Minibinder vs. a gamma carbonic anhydrase family protein: a swap-by-swap walkthrough

The surface this binder covers is mostly loop, with a few strand residues at one edge. It offers one positive arginine, a patch of threonines, some glycines, an aspartate, a histidine and a ridge rich in proline. The target is a gamma carbonic anhydrase family protein from Arthrobacter sp. ISL-30, and the binder is a 73-residue minibinder. Every structure and every binding outcome below was computed from modelled interfaces, not measured at a bench.

Target sequence: MSNHSPGPWVAPNATVVGPGSSIWYGAVARADLAPIRVGNGSNIQDNCVLHSDPNFPLTIGNNTTLGHGAICHGSTIGHGVLVGMGAVVLNGSTIGDGSLIAAGTVVLEGTAIPPLSLVAGVPGKVIRSVSDAEAKALLDNARTYTALARRHQINEFAHLERPDSQPVTGSSPYQTSSSE

Starting binder: MRFELPDGKILSLSNPPDQVTIFIEEDPETEAFRAYKASDVEFLDGAIKHKGKTFPVTEEAKDAVRRSLEALQ

Predicted structure:
């Protein structure tokens, strides 16, 4: 019992993320109190916060987009959803498939948002349905991010990560243009 | 998916990971809905039941819920 020299504490994480999904810069998924699950082809954009509480696991469906800085907490989010940038989705709320949560919206605890709903405001209210064209655009957006993550995986943007003292000579995946 | 129920209310489905969610209209005038986990409902003849409350459903709606639950297997 008597180890009196505490090492650093590093947060454990029970987050599961499906194929084709991506988690972007500065995003945090903290599954220390209940599980977090992200489905397939979803994108959790920059500075998003995913967290859960006891008895309030977080589930996020397939082809779902969380815009920059969104906070999703202990909720159930369906497929093909867009959670707009800076929106907050609180414990026990349920967001049906194909719904669009407008930027900056706060979805209060326990709120049930049926499929294909556009939600806005603080507190968030359904203000209309999501059209077929809009629902398709939400899916297309998710596919765009899957493709973008793939481009990062093959190092397509490496030239932008260096201090640039030489011209960038193209988008060669191997950086074969001389930087020498 | 949306289904009109025998009492005129709307039932919709959403399939988040590892579960099926049923949305049932509580008040058609305000379009307020309530969400239920499909795994928590009991299938009855012509209806589904959740914690003592019974909702009349068509066979089409009931079959859609059942098929969605089966797809989780």
């Amino acid at each position: 019992m008597s180890n009196h020299s505490p090492g650093p504490w590093v947060a454990p994480n029970a987050t599961v993320v499906g194929p084709g999904s991506s988690i972007w810069y500065g995003a945090v998924a903290r599954a220390d109190l209940a599980p977090i699950r992200v489905g397939n082809g979803s994108n959790i954009q920059d500075n998003c916060v995913l967290h859960s509480d006891p008895n309030f696991p977080l589930t996020i469906g397939n082809n779902t987009t969380l815009g920059h800085g969104a906070i999703c907490h202990g909720s159930t989010i369906g497929h093909g959803v867009l959670v707009g940038m800076g929106a907050v989705v609180l414990n026990g709320s349920t967001i049906g498939d194909g719904s669009l949560i407008a930027a900056g919206t706060v979805v209060l605890e326990g709120t049930a948002i049926p499929p294909l709903s556009l939600v806005a405001g603080v507190p968030g209210k359904v203000i209309r349905s999501v059209s077929d064209a809009e629902a398709k655009a939400l899916l297309d957006n998710a596919r765009t991010y899957t493709a973008l993550a793939r481009r990062h995986q093959i190092n397509e943007f490496a030239h932008l990560e260096r201090p640039d003292s030489q011209p960038v000579t193209g988008s060669s995946p191997y950086q074969t243009s001389s930087s020498e | 998916m949306r289904f009109e129920l025998p009492d005129g209310k709307i039932l919709s489905l959403s399939n988040p990971p590892d579960q099926v969610t049923i949305f049932i209209e509580e008040d058609p005038e305000t379009e307020a809905f309530r969400a239920y986990k499909a795994s928590d409902v009991e299938f009855l003849d012509g209806a589904i039941k959740h914690k003592g409350k019974t909702f009349p459903v068509t066979e089409e709606a009931k079959d859609a819920v059942r098929r969605s639950l089966e797809a989780l297997q």

In the starting model, the binder's D18 formed a salt bridge (a contact between opposite charges) with the target's R37, and P17 packed beside it on R37, T59, I60 and G61. S14 hydrogen-bonded to D97, and the backbone of N15 to H79 and D97. F23 lay across T94, G96 and the A112 to P115 ridge. Each round below tested swaps on the current lead, so try calling the result before reading on.

Round 1. The swaps were S14→A/F33→V. S14, on strand 2, packed on the target's G96 and hydrogen-bonded to D97, both to its backbone and to the residue itself. F33, on strand 4, packed on P114. There was reason to expect that S14→A/F33→V made binding weaker, so the starting design stayed the current lead. Neither new side chain could be placed with confidence. Alanine cannot make the serine's side-chain hydrogen bonds, which is one likely reason, but the smaller valine may have contributed.

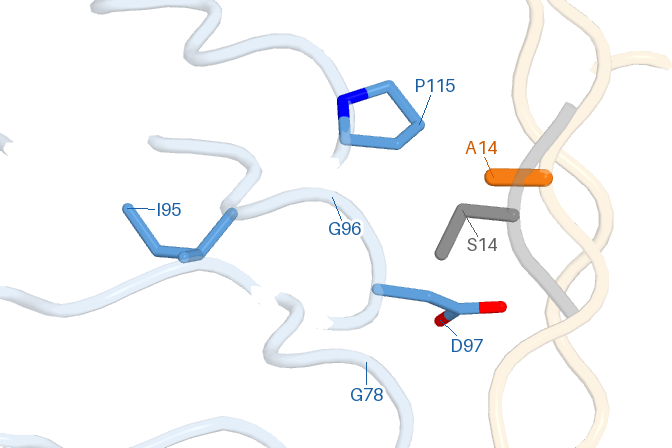
Close-up of S14→A laid onto the earlier design's pose, with the old side chain in gray, the new one in orange and target residues including G96, D97 and P115 in blue. Here and below, any dashes link polar atoms that lie close in one sampled model; some don't hold up in repeat predictions, and the text doesn't count them.

Round 2. The swaps were Q19→R/F33→P/A35→D. Q19, on strand 3, only grazed the target's T59 and T76. On strand 4, F33 packed on P114 and A35 on T94. With Q19→R/F33→P/A35→D in place, the binder was predicted to underperform the current lead, which stayed unchanged. The model gave no reliable placement for the new residues. Proline lacks the backbone hydrogen that strands use for pairing, so F33→P may have disturbed strand 4, though the three swaps can't be separated.

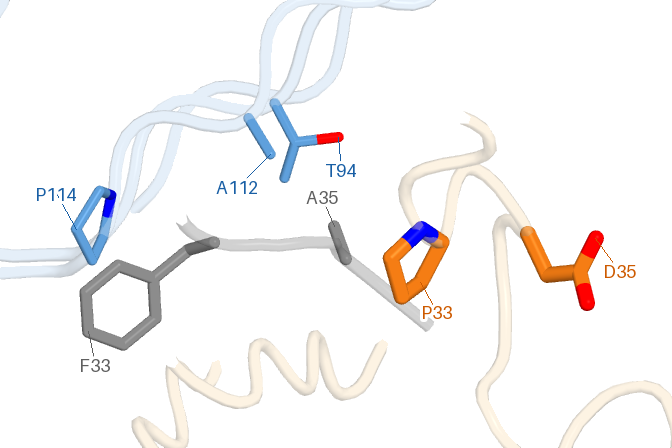
Close-up of F33→P and A35→D laid onto the earlier design's pose, with the target's T94, A112 and P114.

Round 3. The swaps were P17→E/R34→L. P17, in the loop after strand 2, packed on the target's R37, T59, I60 and G61, while R34, on strand 4, only brushed A112. In the presence of P17→E/R34→L, predicted binding to the target appeared enhanced, and this pair became the current lead. E17 now packed on R37 and G39, and L34 on T76. Q19 gained a hydrogen bond to T76, E25 packed on P114 and T30 on A112. In exchange, S14 lost its packing on G96, N15 its backbone bond to D97, and F23 its contact with A112. A negative side chain beside R37 is a plausible reason, but R34→L came along with it.

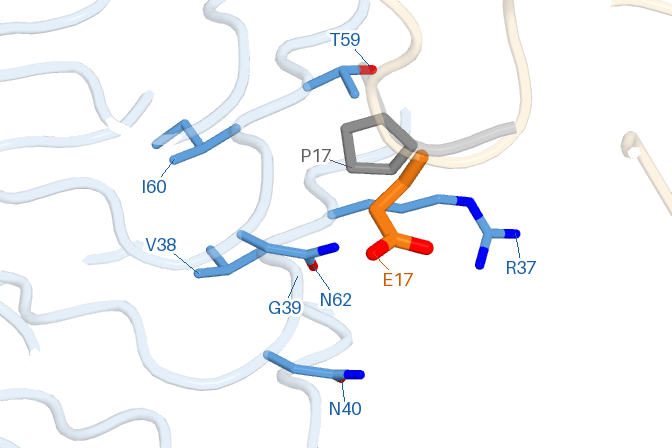
Close-up of P17→E beside the target's R37, G39 and T59.

Round 4. The swaps were D18→E/E25→L. D18 held the salt bridge with the target's R37, and E25, on strand 3, packed on P114. The effect of D18→E/E25→L on predicted binding, judged against the current lead, was a large reduction, and the lead stood. Neither new residue had a dependable position. Glutamate keeps the negative charge but is longer than aspartate, so it may have suited the spot by R37 less well. E25→L could equally have been at fault.

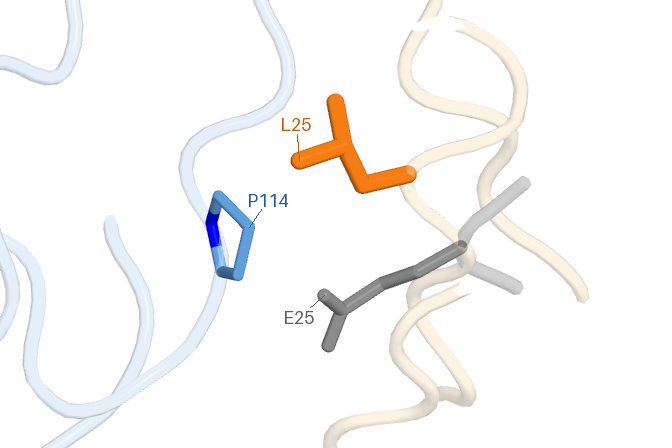
Close-up of E25→L near the target's P114.

Round 5. The swaps were E25→K/E26→D/E31→D. E25 packed on the target's P114, E26 had no steady target contact, and E31, on strand 4, only skimmed A112. E25→K/E26→D/E31→D is worth a look, because it was predicted to impair binding badly, so the lead was kept. The new side chains were not confidently resolved. E25→K reverses a charge, the biggest chemical change here, but P114 is uncharged, so the contacts don't explain the size of the drop.

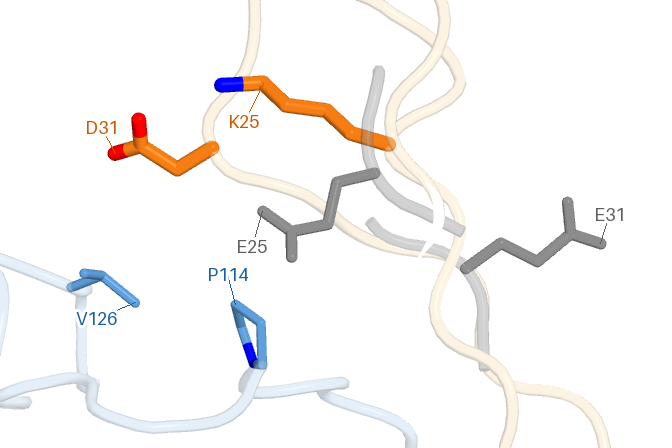
Close-up of E25→K and E31→D near the target's P114 and V126.

Round 6. The swaps were S14→A/E17→D/E25→R. S14 still hydrogen-bonded to the target's D97 and its backbone, E17 packed on R37 and G39, and E25 packed on P114. There was reason to expect that S14→A/E17→D/E25→R made binding much weaker, and the lead did not change. No trustworthy contacts emerged for any of the three. The lost serine hydroxyl is a likely contributor, but aspartate's shorter reach or the reversed charge at 25 could also have mattered.

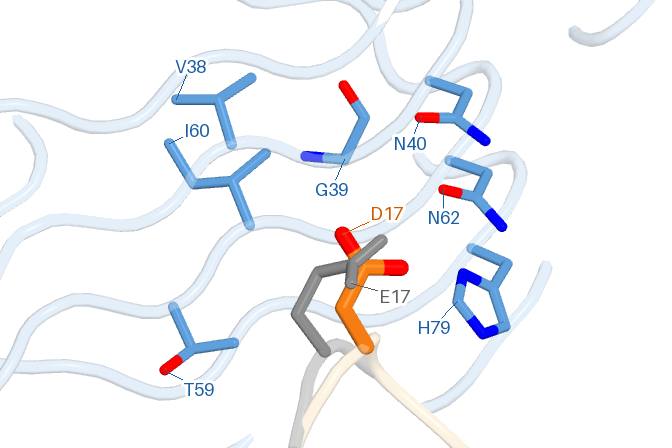
Close-up of E17→D laid onto the earlier design's pose, with the target's G39, T59 and other nearby residues.

Round 7. The swaps were P16→I/F23→W. P16, on strand 2, packed on the target's T59 and T76. F23, on strand 3, packed on T94, G96, I113, P114 and P115. With P16→I/F23→W in place, the binder was predicted to fall far short of the current lead, which carried on as before. The model was unsure where the new side chains sat. Both are bulky and largely nonpolar, like much of what they faced, so the contacts don't explain the result.

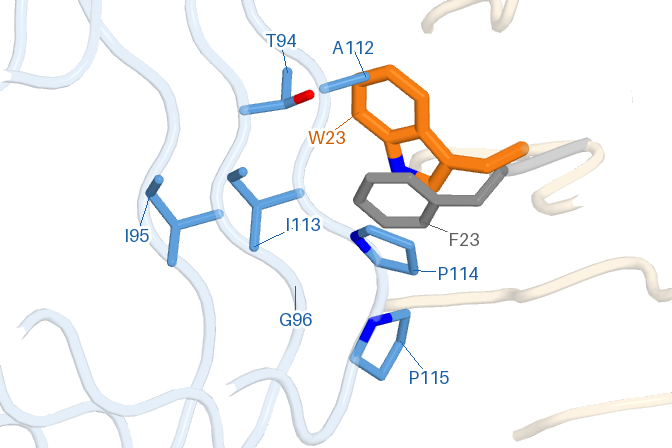
Close-up of F23→W laid onto the earlier design's pose, with the target's T94, G96 and I113 to P115.

Round 8. The swaps were F23→W/F43→L. F23 had the same contacts as in round 7, and F43, on strand 5, had no steady contact with the target. In the presence of F23→W/F43→L, predicted binding appeared strongly diminished, and the lead held. Again there was no firm placement for either residue. Because F43 did not touch the target, any effect it had would have come through the binder's own fold. The contacts alone don't settle which swap mattered.

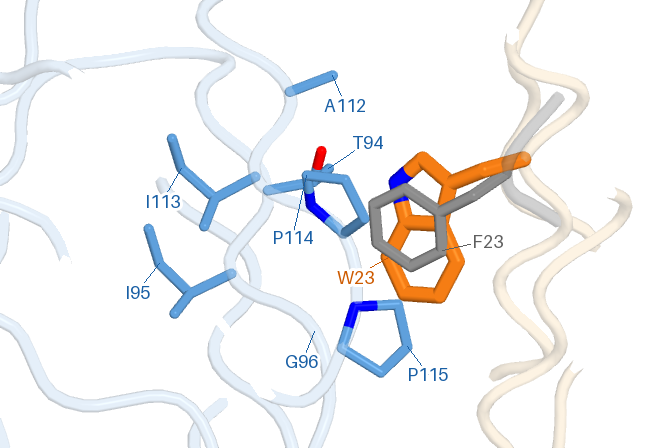
Close-up of F23→W, from the pair with F43→L, laid onto the earlier design's pose near the target's T94, G96, P114 and P115.

Round 9. The swaps were P16→I/F23→W/P28→G. P16 packed on the target's T59 and T76, and F23 on T94, G96 and I113 to P115. P28, in the loop between strands 3 and 4, had no steady target contact. The effect of P16→I/F23→W/P28→G on predicted binding, judged against the current lead, was a large improvement, and the trio became the new lead. I16 packed on T59, G78 and H79. W23 packed on T94, G96, P114 and P115, and hydrogen-bonded to T94 and the backbone of I113. E17 gained T59 and D18 packed on R37, while S14 lost its bond to the backbone of D97. Only P28→G separates this from round 7, so it made the difference in this setting. G28 still touched nothing on the target. Glycine is more flexible than proline, so the loop may have adjusted.

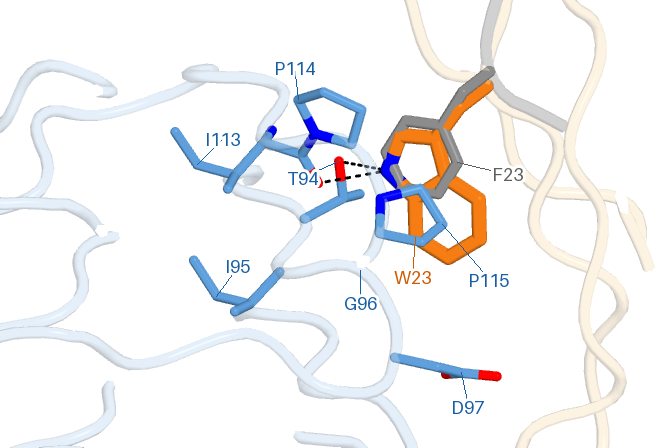
Close-up of F23→W with the target's T94, G96, I113, P114 and P115.

Round 10. The swaps were I16→V/A32→L. I16 packed on the target's T59, G78 and H79, and A32, on strand 4, packed on T94. I16→V/A32→L is worth a look, because it was predicted to impair binding severely, leaving the lead in place. Neither replacement was positioned convincingly. Valine is smaller than isoleucine and leucine is larger than alanine, so a poorer fit at either site is plausible.

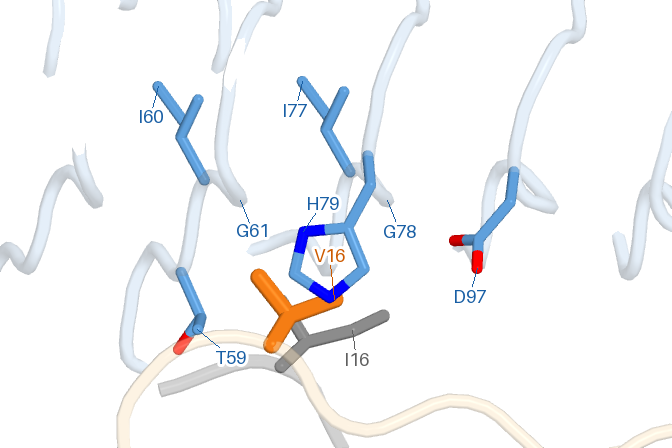
Close-up of I16→V laid onto the earlier design's pose, with the target's T59, G78 and H79.

Round 11. The swaps were E17→P/E31→Q. E17 packed on the target's R37, G39 and T59, and E31 lightly touched A112. There was reason to expect that E17→P/E31→Q made binding much weaker, so the lead was retained. P17 kept R37 and T59 but lost G39, and Q31 still just grazed A112. I16 gained T76, while D18 lost its packing on R37, and T21 and W23 lost theirs on T94. Proline brings no negative charge to R37, a likely part of the cause.

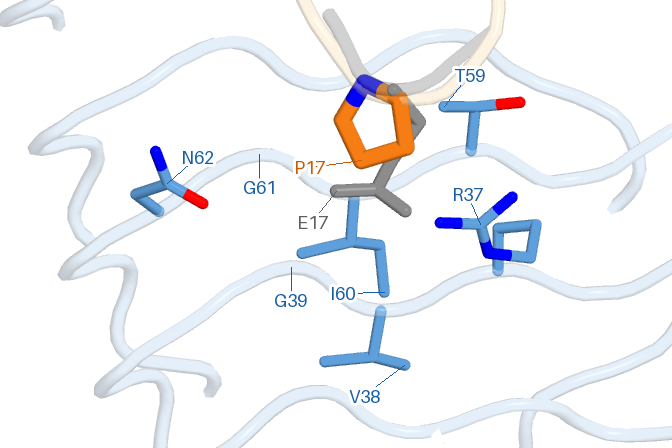
Close-up of E17→P with the target's R37, G39 and T59.

Round 12. The swaps were E17→L/A32→V. E17 packed on the target's R37, G39 and T59, and A32 on T94. With E17→L/A32→V in place, the binder was predicted to trail the current lead by a wide margin, and the lead remained. L17 kept R37 and T59, and V32 reached both T94 and A112. However, I16 lost T59, and Q19 lost both its packing and its hydrogen bond there. Leucine, like proline, has no charge to offer R37, though A32→V may share the blame.

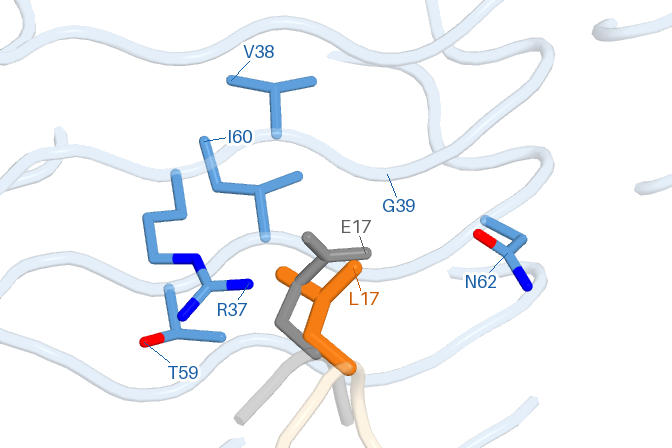
Close-up of E17→L with the target's R37, G39 and T59.

Round 13. The swaps were I16→T/D18→E/E25→R. I16 packed on the target's T59, G78 and H79, D18 packed on R37 and formed a salt bridge with it, and E25 packed on P114. In the presence of I16→T/D18→E/E25→R, predicted binding appeared greatly diminished, and the lead was not replaced. The new contacts were too uncertain to read. Threonine is smaller and more polar than isoleucine, which may have weakened the packing, but three swaps at once leave the cause open.

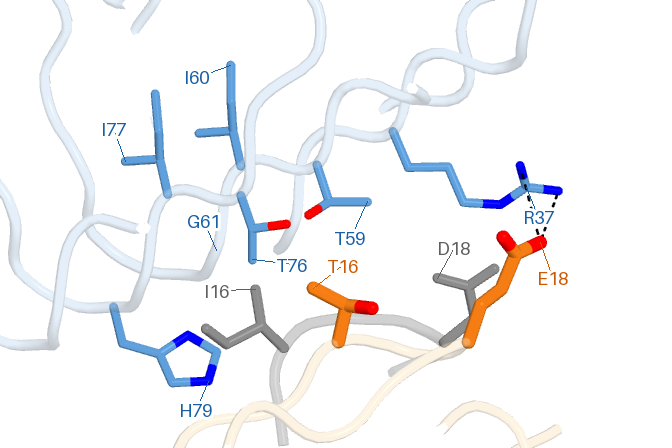
Close-up of I16→T and D18→E with the target's R37, T59 and H79.

Round 14. The swaps were E17→G/Q19→I. E17 packed on the target's R37, G39 and T59, while Q19 hydrogen-bonded to T59 and T76 and packed on T59. The effect of E17→G/Q19→I on predicted binding, judged against the current lead, was a large reduction, so the lead stayed. The model offered no solid position for either one. Glycine has no charge and isoleucine's side chain cannot hydrogen-bond, so both swaps removed something this corner appeared to use.

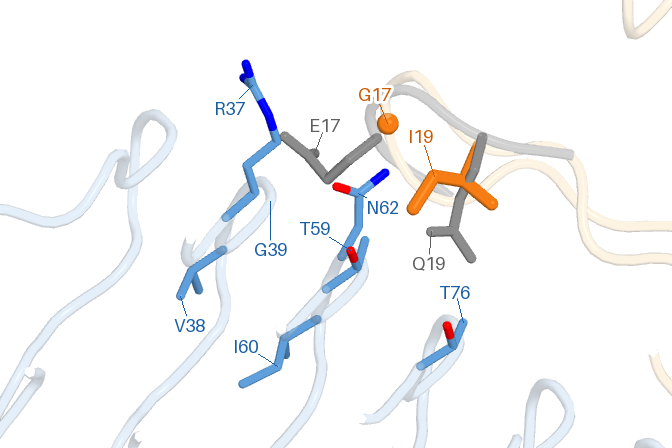
Close-up of E17→G and Q19→I laid onto the earlier design's pose, with the target's R37, T59 and T76.

Round 15. The swaps were I16→Y/W23→F. I16 packed on the target's T59, G78 and H79. W23 packed on T94, G96, P114 and P115, and hydrogen-bonded to T94 and the backbone of I113. I16→Y/W23→F is worth a look, because it was predicted to impair binding heavily, and the lead survived. Y16 spread over T59, G61, T76, G78 and H79, and F23 kept W23's packing. But E17 lost R37, G39 and T59, and both hydrogen bonds at 23 went. Phenylalanine's side chain cannot make them, a likely part of the loss.

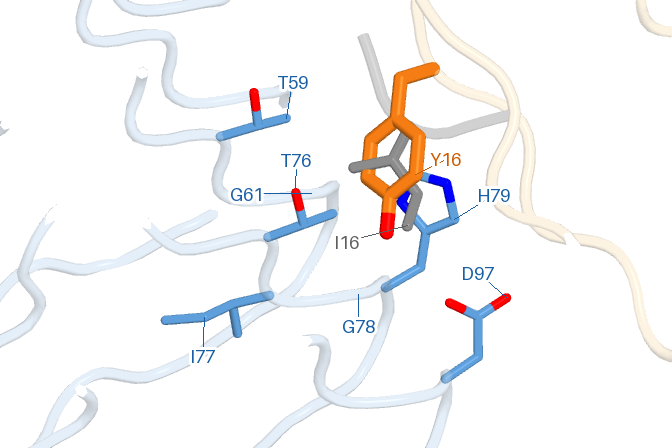
Close-up of I16→Y with the target's T59, G61, T76, G78 and H79.

Round 16. The swaps were S12→Y/I16→S/T21→S. S12, on strand 2, packed on the target's P115, I16 on T59, G78 and H79, and T21, on strand 3, on T94. There was reason to expect that S12→Y/I16→S/T21→S made binding much weaker, and the lead went forward untouched. None of the replacements had a well-defined position. Serine at 16 gives up most of isoleucine's nonpolar bulk, a plausible cause, though not one this trio can isolate.

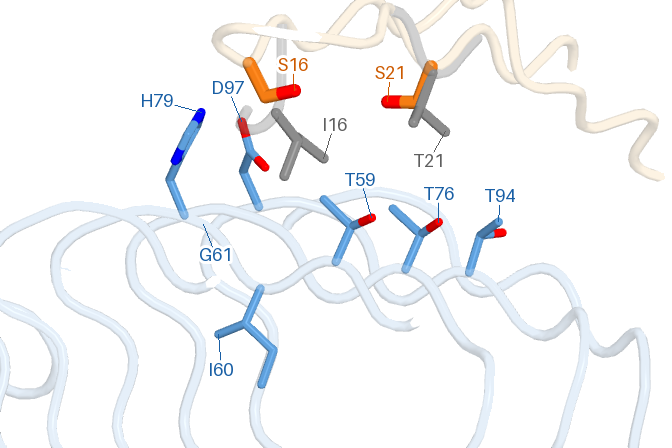
Close-up of I16→S and T21→S laid onto the earlier design's pose, with the target's T59, H79 and T94.

Round 17. The swaps were S12→L/S14→H/W23→M. S12 packed on the target's P115 and S14 hydrogen-bonded to D97. W23 packed on T94, G96, P114 and P115, with hydrogen bonds to T94 and the backbone of I113. With S12→L/S14→H/W23→M in place, the binder was predicted to do far worse than the current lead, which was kept. The new arrangement could not be read reliably. Methionine is neither aromatic nor able to replace tryptophan's hydrogen bonds well, a likely but unisolated factor.

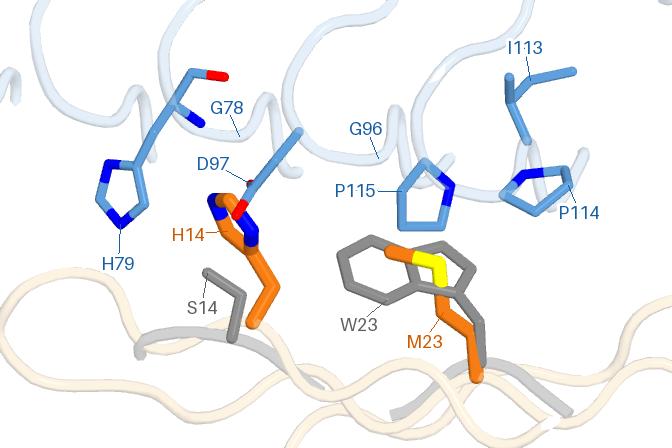
Close-up of W23→M and S14→H laid onto the earlier design's pose, with the target's G96, D97, P114 and P115.

Round 18. The swaps were S12→A/H50→F. S12 packed on the target's P115, and H50, on strand 6, had no steady target contact. In the presence of S12→A/H50→F, predicted binding appeared sharply diminished, and the lead was unchanged. Neither new side chain was placed with any certainty. Alanine is close to serine in size but lacks the hydroxyl, and H50 sat away from the target, so the contacts don't explain so large a drop.

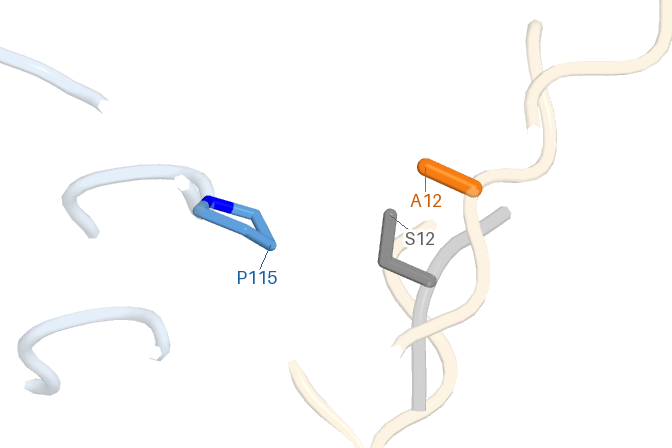
Close-up of S12→A near the target's P115.

The best design overall was therefore the lead from round 9, which carries P16→I/P17→E/F23→W/P28→G/R34→L relative to the start. It was predicted to bind far better than the starting design.

Final binder: MRFELPDGKILSLSNIEDQVTIWIEEDGETEAFLAYKASDVEFLDGAIKHKGKTFPVTEEAKDAVRRSLEALQ

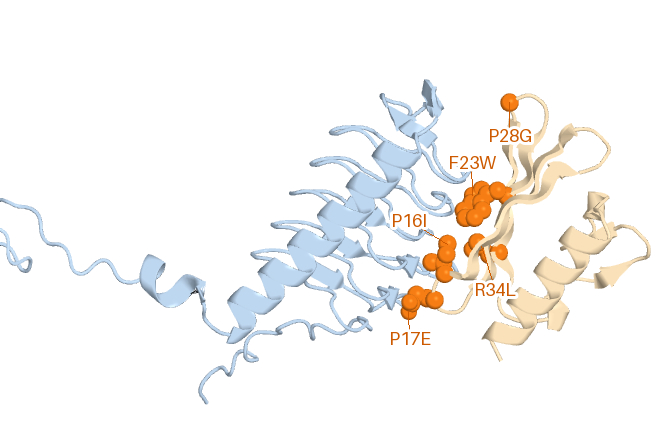
The whole final complex, with the target in pale blue, the binder in pale orange and the side chains that differ from the start as orange spheres.

What does this target want from a binder? Around R37, the predictions favor negative charge: glutamate at 17 and aspartate at 18. Aspartate, proline, leucine and glycine at 17 all came out worse, as did glutamate at 18, though always alongside other swaps. Next door, they favor isoleucine at 16 against T59, G78 and H79. Valine, threonine, serine and tyrosine all fell short there, again in company. Glutamine at 19 looks useful for its hydrogen bonds to T59 and T76.

At the proline-rich ridge, the predictions favor tryptophan at 23, which combines broad aromatic packing with hydrogen bonds, but only with glycine at 28. With proline there, the same tryptophan and isoleucine did badly. That is the clearest lesson here: a loop residue that never touches the target can decide whether the contact residues pay off.

Serine at 14, facing D97, is favored over alanine or histidine, and serine at 12 over alanine, leucine or tyrosine. Glutamate at 25 is worth keeping, since leucine, lysine and arginine all appeared in losing sets, although its contact with P114 doesn't say why. Small alanine at 32 and threonine at 21, both against T94, also look best left alone, on thinner evidence. What to avoid, then, is losing the negative charge by R37, trimming or over-enlarging position 16, and judging a swap by the amount of surface it touches.